Interface edits in a nanobody against a Rubrobacter DUF6883 domain-containing protein

Target sequence: MGTGEPHPRSLPNYEAALLPEGKVRYPLRHPTKHHPFATLGFSEERGNWRELRAEIVEALPVHPATFRESTEWGRVYYVDIVIDGPAGKAAPARTGWIYLYGEDFRRLTTLYVKTTQWRRWEREGRI

Starting nanobody (VHH) sequence: QVQLQESGGGLVQAGGSLRLSCAASGSTLRLYLMGWYRQAPGKEREQVAGIWDDGDTSYADSVKGRFTISRDNDTVYLQMNSLKPEDTAVYYCAAMEVDYDEPDGLSFYWGQGTQVTVSS

Predicted complex (target, then binder):
């Protein structure tokens, strides 16, 4: 089932979002933060960061963005998403985005699995 | 934490060139974004140019084609050519670090500023 209309509060201009390879791979290389990604089936060993990027890109129109703050540099948003992994599991994750003043594109700054929420959702049968 | 040291500002005649440098210290990690902002008297601070850790660049419309940003590790350079009196401002080096040990952590750093004055 494909997505319909984007969420009314989705990340502004999400179609122009940039997800640099290094930012998507960073949590996969992290000595401890890689574990929940590995549980989902994403890892440096499997070399499948492009699939992770695709999951994030496909999720942006589905979920609302939360404005976090204005900085001297630009505006910061978070988009909390659900990532479906190749291991057949799904997990909640946070993605962070920055919009520099004077620019129209959005760039990924933060990516991590919300492990406390994931464990709670599993206990409650929600995921 | 991260400290930024600018150099290369000064007085130049219109049509001339300057090269600004900014060295970052106090971090062993490559900074995610480095760049330059400027503030002229009576105006708001504005982005001039930025360069990301993957080499992608951005420029304000007013400087495109005249300014070039480049980066060597944690040193950033701004080559400013065809300078105009309107480019007169204090230029600030800026850097952003993503703190992956704090889930939502972004850290922003500014240099002290260096004066660029373009005489007509």
């Amino acid at each position: 089932m494909g997505t319909g209309e984007p969420h009314p509060r989705s990340l502004p201009n999400y179609e122009a979002a940039l997800l640099p390879e290094g930012k998507v791979r960073y949590p996969l290389r992290h000595p401890t933060k890689h574990h929940p990604f590995a549980t989902l089936g994403f890892s440096e060993e499997r070399g499948n960061w492009r699939e992770l990027r695709a999951e994030i890109v496909e999720a942006l129109p589905v979920h609302p963005a939360t404005f976090r703050e204005s900085t001297e540099w630009g505006r910061v948003y978070y988009v909390d998403i659900v990532i479906d992994g190749p291991a057949g599991k799904a997990a909640p994750a946070r993605t962070g985005w920055i919009y520099l003043y004077g620019e129209d594109f959005r760039r990924l700054t933060t990516l991590y699995v919300k492990t406390t929420q994931w464990r709670r959702w599993e206990r409650e049968g929600r995921i | 934490q991260v400290q930024l040291q600018e150099s290369g500002g000064g007085l130049v005649q219109a049509g001339g060139s300057l090269r600004l440098s900014c060295a970052a210290s106090g971090s062993t990690l490559r900074l995610y974004l480095m760049g330059w902002y400027r503030q002229a008297p009576g105006k708001e601070r504005e982005q001039v140019a930025g360069i990301w850790d993957d080499g992608d660049t951005s420029y304000a419309d007013s400087v495109k084609g005249r300014f070039t940003i480049s980066r060597d590790n944690d040193t950033v350079y701004l080559q400013m050519n065809s300078l105009k009196p309107e480019d007169t401002a204090v230029y600030y080096c800026a850097a952003m670090e993503v703190d992956y040990d704090e889930p939502d952590g972004l850290s922003f750093y500014w240099g002290q500023g260096t004066q660029v004055t373009v005489s007509s």

The site on the target, a DUF6883 domain-containing protein from Rubrobacter, spans strands (including R68, Y78, I98, L100, R107 and T109), helical residues K23 and Y26, and loop residues E72, W73 and E103. In the starting design, binder residues from CDR1, CDR3 and the framework gather around target W73, while binder D56 and D104 form salt bridges with target R107 and R68, respectively. Residues are numbered sequentially along each chain, not by an antibody scheme.

All structures and effects on binding described here are computed predictions, not laboratory measurements. Each design is made from and compared with the reference, the best design so far, which is initially the starting nanobody.

(1) Engineered into the reference, the CDR3 edits P103T and L106I are predicted to leave binding about the same. Threonine rests against target Y112 as proline does, and isoleucine keeps the leucine's contact with target V76 while adding T109. The largely conserved packing may explain the tolerance. Neither edit is carried forward.

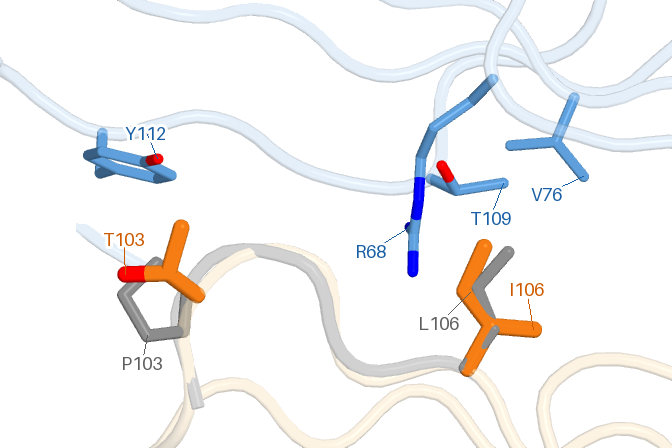
Binder edits L106I and P103T, with old side chains in gray, new ones in orange, and target R68, V76, T109 and Y112 in blue. Here and below, any dashes link polar atoms that lie close in one sampled model; only those that persist from model to model count as bonds in the text.

(2) In the D54N and D56E variant, predicted binding is far weaker than in the reference. In the unedited CDR2, binder D56 pairs with target R107, and D54 only grazes target P20 and R107. The variant cannot be placed reliably on the target. Removing one negative charge and shifting another may spoil the fit to the arginine, but the two effects cannot be separated. The reference stands.

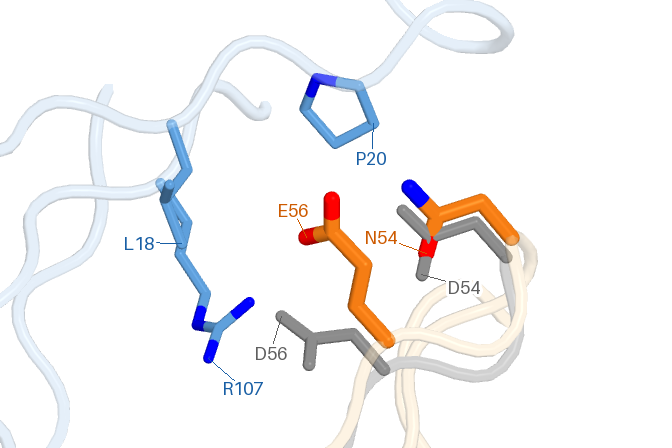
Binder edits D56E and D54N, with target L18, P20 and R107.

(3) The Y32W and D54W edits are expected to leave the binder much less able to bind the target. Binder Y32, in CDR1, lies against target K23, R107 and T109 and hydrogen bonds to the backbone of target L108. Tryptophan lacks the tyrosine hydroxyl, and two large rings may crowd the area around target R107, although no dependable bound structure is available to confirm this. Both edits are discarded.

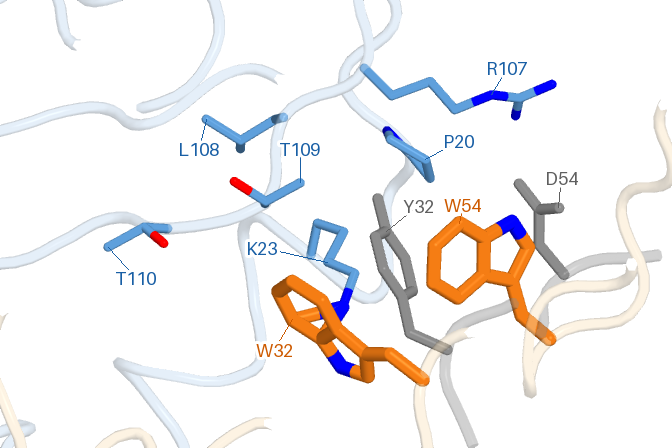
Binder edits Y32W and D54W, with target P20, K23, R107, L108, T109 and T110.

(4) With W52D, V98D and D104W, the binder is predicted to bind far less readily. The edits remove a CDR2 ring that covers target L100 and R107, put a charge near target T109, and replace the CDR3 aspartate that pairs with target R68 and touches Y78. Any of these could be costly, and the variant's position on the target is uncertain. None is kept.

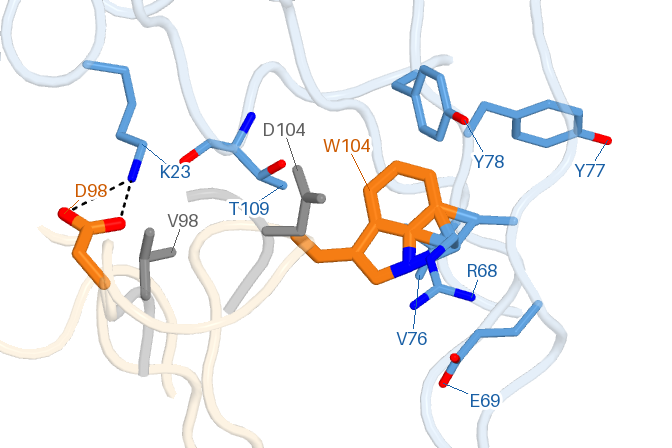
Binder edits D104W and V98D, with target residues including K23, R68, Y78 and T109.

(5) Introduced alone, V98A loosens predicted binding. Binder V98, in CDR3, makes only marginal contact with target T109, yet the alanine variant has no well-defined binding mode. The contacts do not explain this, though the branched valine may help shape the loop. Valine stays.

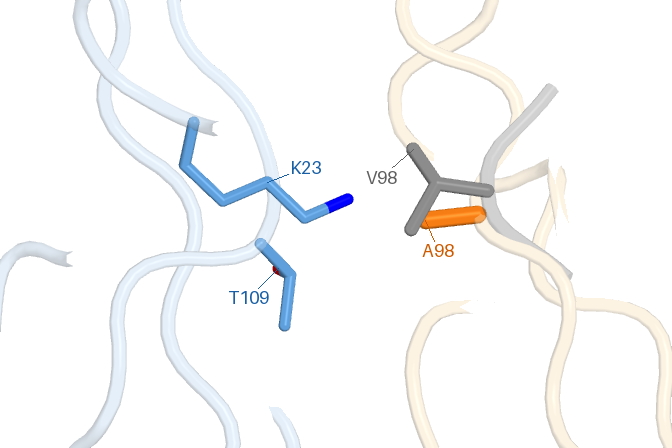
Binder edit V98A, with target K23 and T109.

(6) In the S58T and Y100E variant, the modelled association is stronger than in the reference. In CDR3, the tyrosine leans on target Y26. Glutamate keeps that contact and adds packing and a salt bridge with target K23, plus a backbone hydrogen bond to target K33. In CDR2, threonine loses the serine's hydrogen bond to target E103. An acid near two lysines is the likelier source of the gain, although neither edit is tested alone. This design becomes the reference.

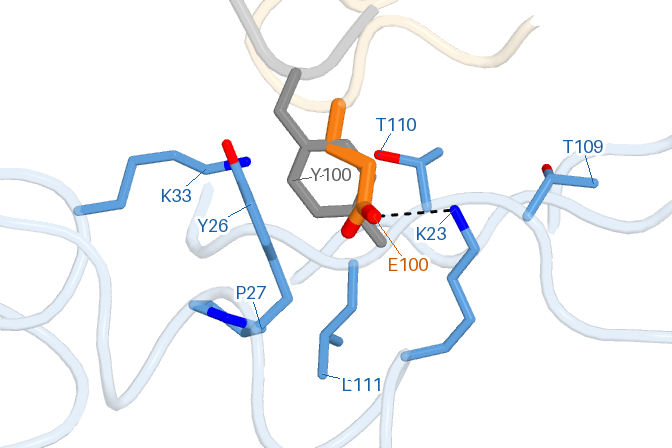
Binder edit Y100E, with target residues including K23, Y26 and K33.

(7) The D54Q edit is expected to leave the binder less able to bind. In the current reference, binder D54 has come to form a salt bridge with target R107, whereas neutral glutamine merely brushes target P20 and G22. Losing the charge pair probably outweighs a contact gained between binder Y37 and target W73. Aspartate is retained.

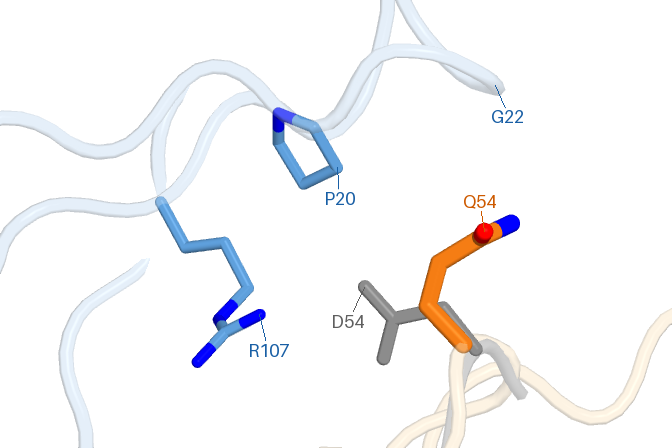
Binder edit D54Q, with target P20, G22 and R107.

(8) Carrying L33R, the binder is predicted to bind more readily. In CDR1, arginine preserves the leucine's packing against target W73 and L100 and adds a salt bridge with target E103, which binder T58 now also contacts. The long aliphatic stem appears to stand in for leucine while the charged tip reaches the acidic loop. The edit joins the reference.

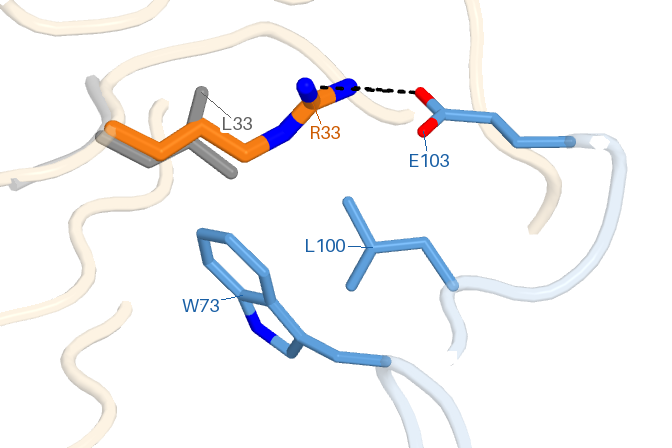
Binder edit L33R, with target W73, L100 and E103.

(9) Built into the reference, P103L and F108I weaken predicted binding. Leucine keeps the proline's backbone hydrogen bond to target Y78 and adds contact with target Y112. Isoleucine, like phenylalanine, touches target T71 and W73. These contacts do not account for the decline, which might reflect a more flexible CDR3 or a poorer fit of the branched isoleucine. Both edits are dropped.

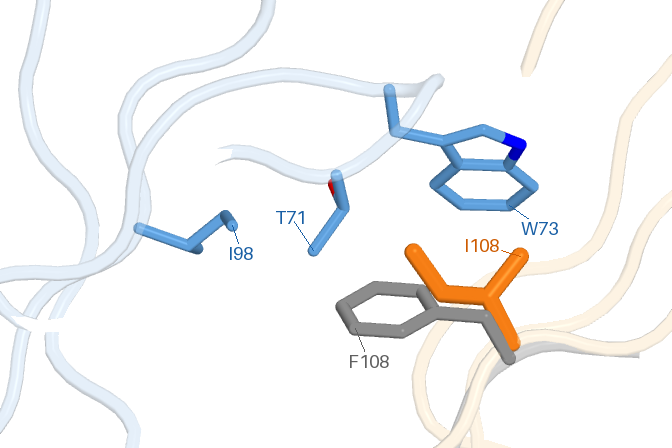
Binder edit F108I, with target T71, W73 and I98.

(10) In the L106E variant, computed binding is weaker than in the reference. Leucine sits against target V76 and T109. Glutamate still touches T109 and hydrogen bonds to it, but leaves V76, and binder P103 loses its backbone hydrogen bond to target Y78. New packing by binder M96, V98 and F108 does not compensate, suggesting that a charge is poorly accommodated on this largely nonpolar patch. Leucine stays.

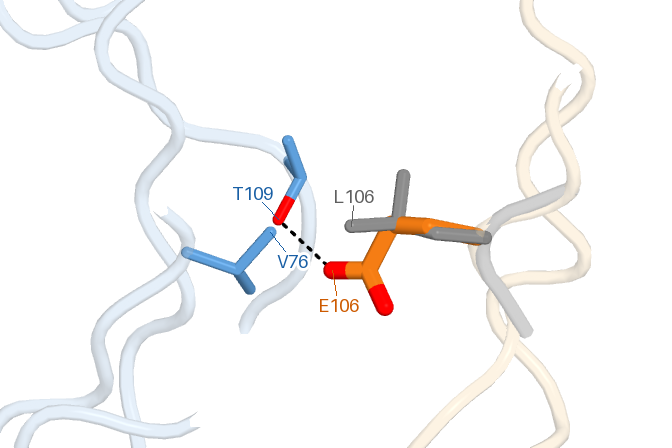
Binder edit L106E, with target V76 and T109.

(11) The M96I edit is expected to leave the binder better able to bind. At this CDR3 position, methionine contacts target W73, whereas isoleucine reaches both W73 and L100. Binder F108 also gains contact with target I98. The stiffer, branched side chain plausibly fits this hydrophobic cluster more closely. The edit is carried forward.

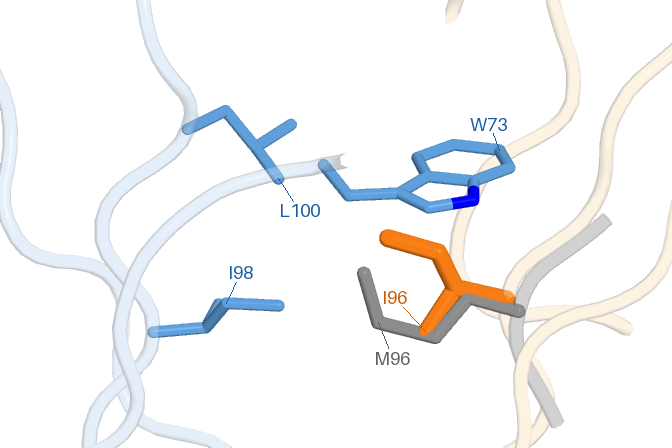
Binder edit M96I, with target W73, I98 and L100.

(12) With E100I and Y109H, the binder is predicted to bind less readily. Isoleucine adds packing along target L108 to L111 and a backbone hydrogen bond with L111, but gives up the salt bridge to target K23 and the bond to K33. Binder D101 also loses hydrogen bonds to target Y26 and H30, as does binder D104 to target Y78. Binder residue 109 scarcely meets target W73 in either form, so the lost polar network is the more plausible cause. Neither edit is kept.

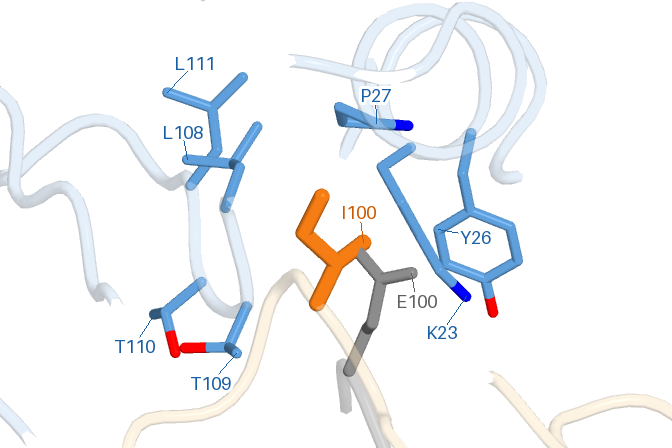
Binder edit E100I, with target K23, Y26, P27 and L108 to L111.

(13) Engineered into the reference, Y32R and F108W greatly loosen predicted binding. Arginine forfeits the tyrosine's packing and its hydrogen bond to target L108, and brings a positive charge close to target K23. Tryptophan stays on target W73 but trades I98 for L100, while binder W52 loses target L100 and binder I96 loses target W73. Repulsion and crowding may both contribute. The reference is unchanged.

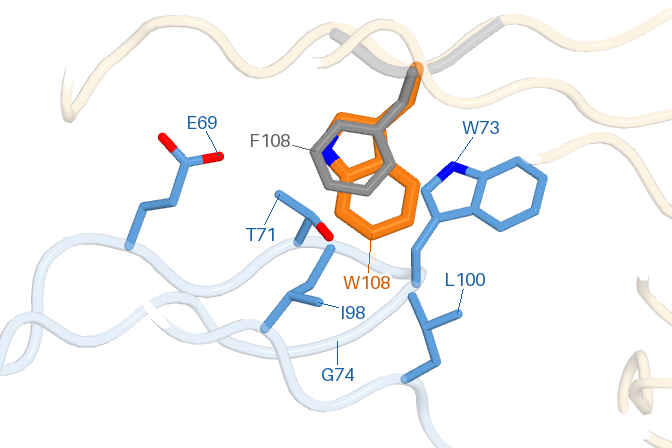
Binder edit F108W, with target residues including T71, W73, I98 and L100.

(14) In the A94S, E97Q and F108M variant, modelled binding is stronger than in the reference. Within CDR3, serine gives up the alanine's contact with target W73, residue 97 has no lasting target contact in either form, and methionine keeps target W73 but not I98. Binder framework residue Q47 gains a hydrogen bond to the backbone of target Y101, binder I96 shifts from target W73 to I98, and binder L106 reaches target W73. Binder Y37 and W110 lose packing on target W73 and E72, respectively. The gain may come from this rearrangement, but no single edit can be credited. All three are carried forward.

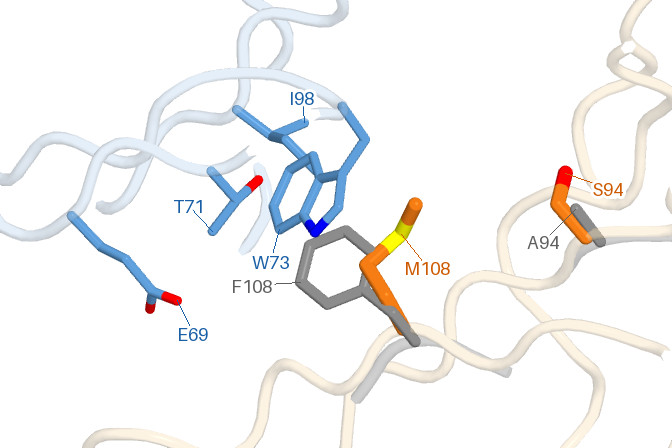
Binder edits F108M and A94S, with target E69, T71, W73 and I98.

(15) The D56G edit is expected to leave the binder less able to bind. The aspartate's salt bridge with target R107 disappears, and glycine makes no stable contact in its place. Binder L106 also loses target W73 and T109, although binder S94 and W110 pick up target W73 and E72, respectively. The missing charge pair is the simplest explanation, and the edit is discarded.

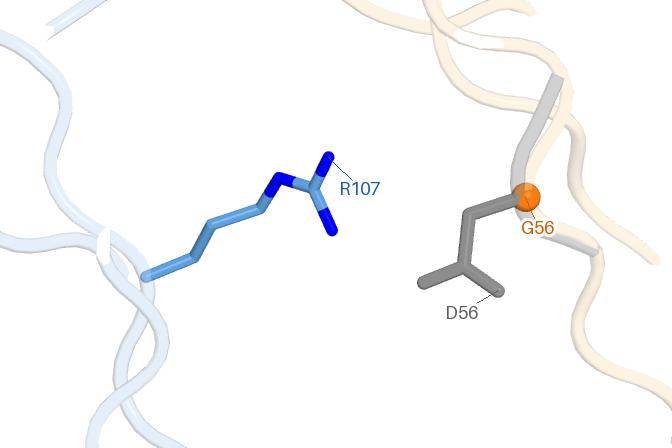
Binder edit D56G, with target R107.

The best design overall is design 14, which carries L33R, S58T, A94S, M96I, E97Q, Y100E and F108M. It is predicted to bind far better than the starting nanobody, and its interface is modelled with confidence.

Final sequence: QVQLQESGGGLVQAGGSLRLSCAASGSTLRLYRMGWYRQAPGKEREQVAGIWDDGDTTYADSVKGRFTISRDNDTVYLQMNSLKPEDTAVYYCSAIQVDEDEPDGLSMYWGQGTQVTVSS

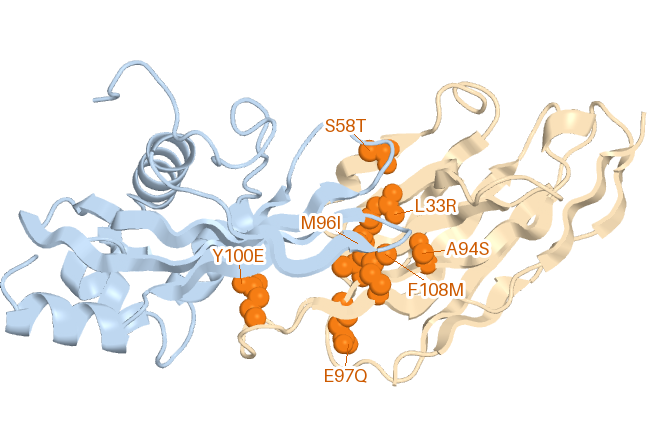
The whole final complex, with the target in pale blue, the binder in pale orange, and side chains that differ from the start as orange spheres.

Against this target, the predictions favor a hydrophobic core bordered by complementary charges. Binder W52, I96, L106, M108 and W110 together cover target W73, I98 and L100, while binder Y32 and V98 meet target T109. Around them, the favored side chains are aspartates at binder 54 and 56 for target R107, arginine at binder 33 for target E103, and glutamate at binder 100 for target K23. Binder D101 and D104 add salt bridges to target K33 and R68.

The predictions disfavor removing either CDR2 acid, shortening binder V98 to alanine, or placing an acid at binder 106. Evidence from combined edits, which is less direct, also argues against replacing binder Y32, W52 or D104, putting isoleucine or tryptophan at binder 108, or trading the polar contacts of binder E100 for more nonpolar packing.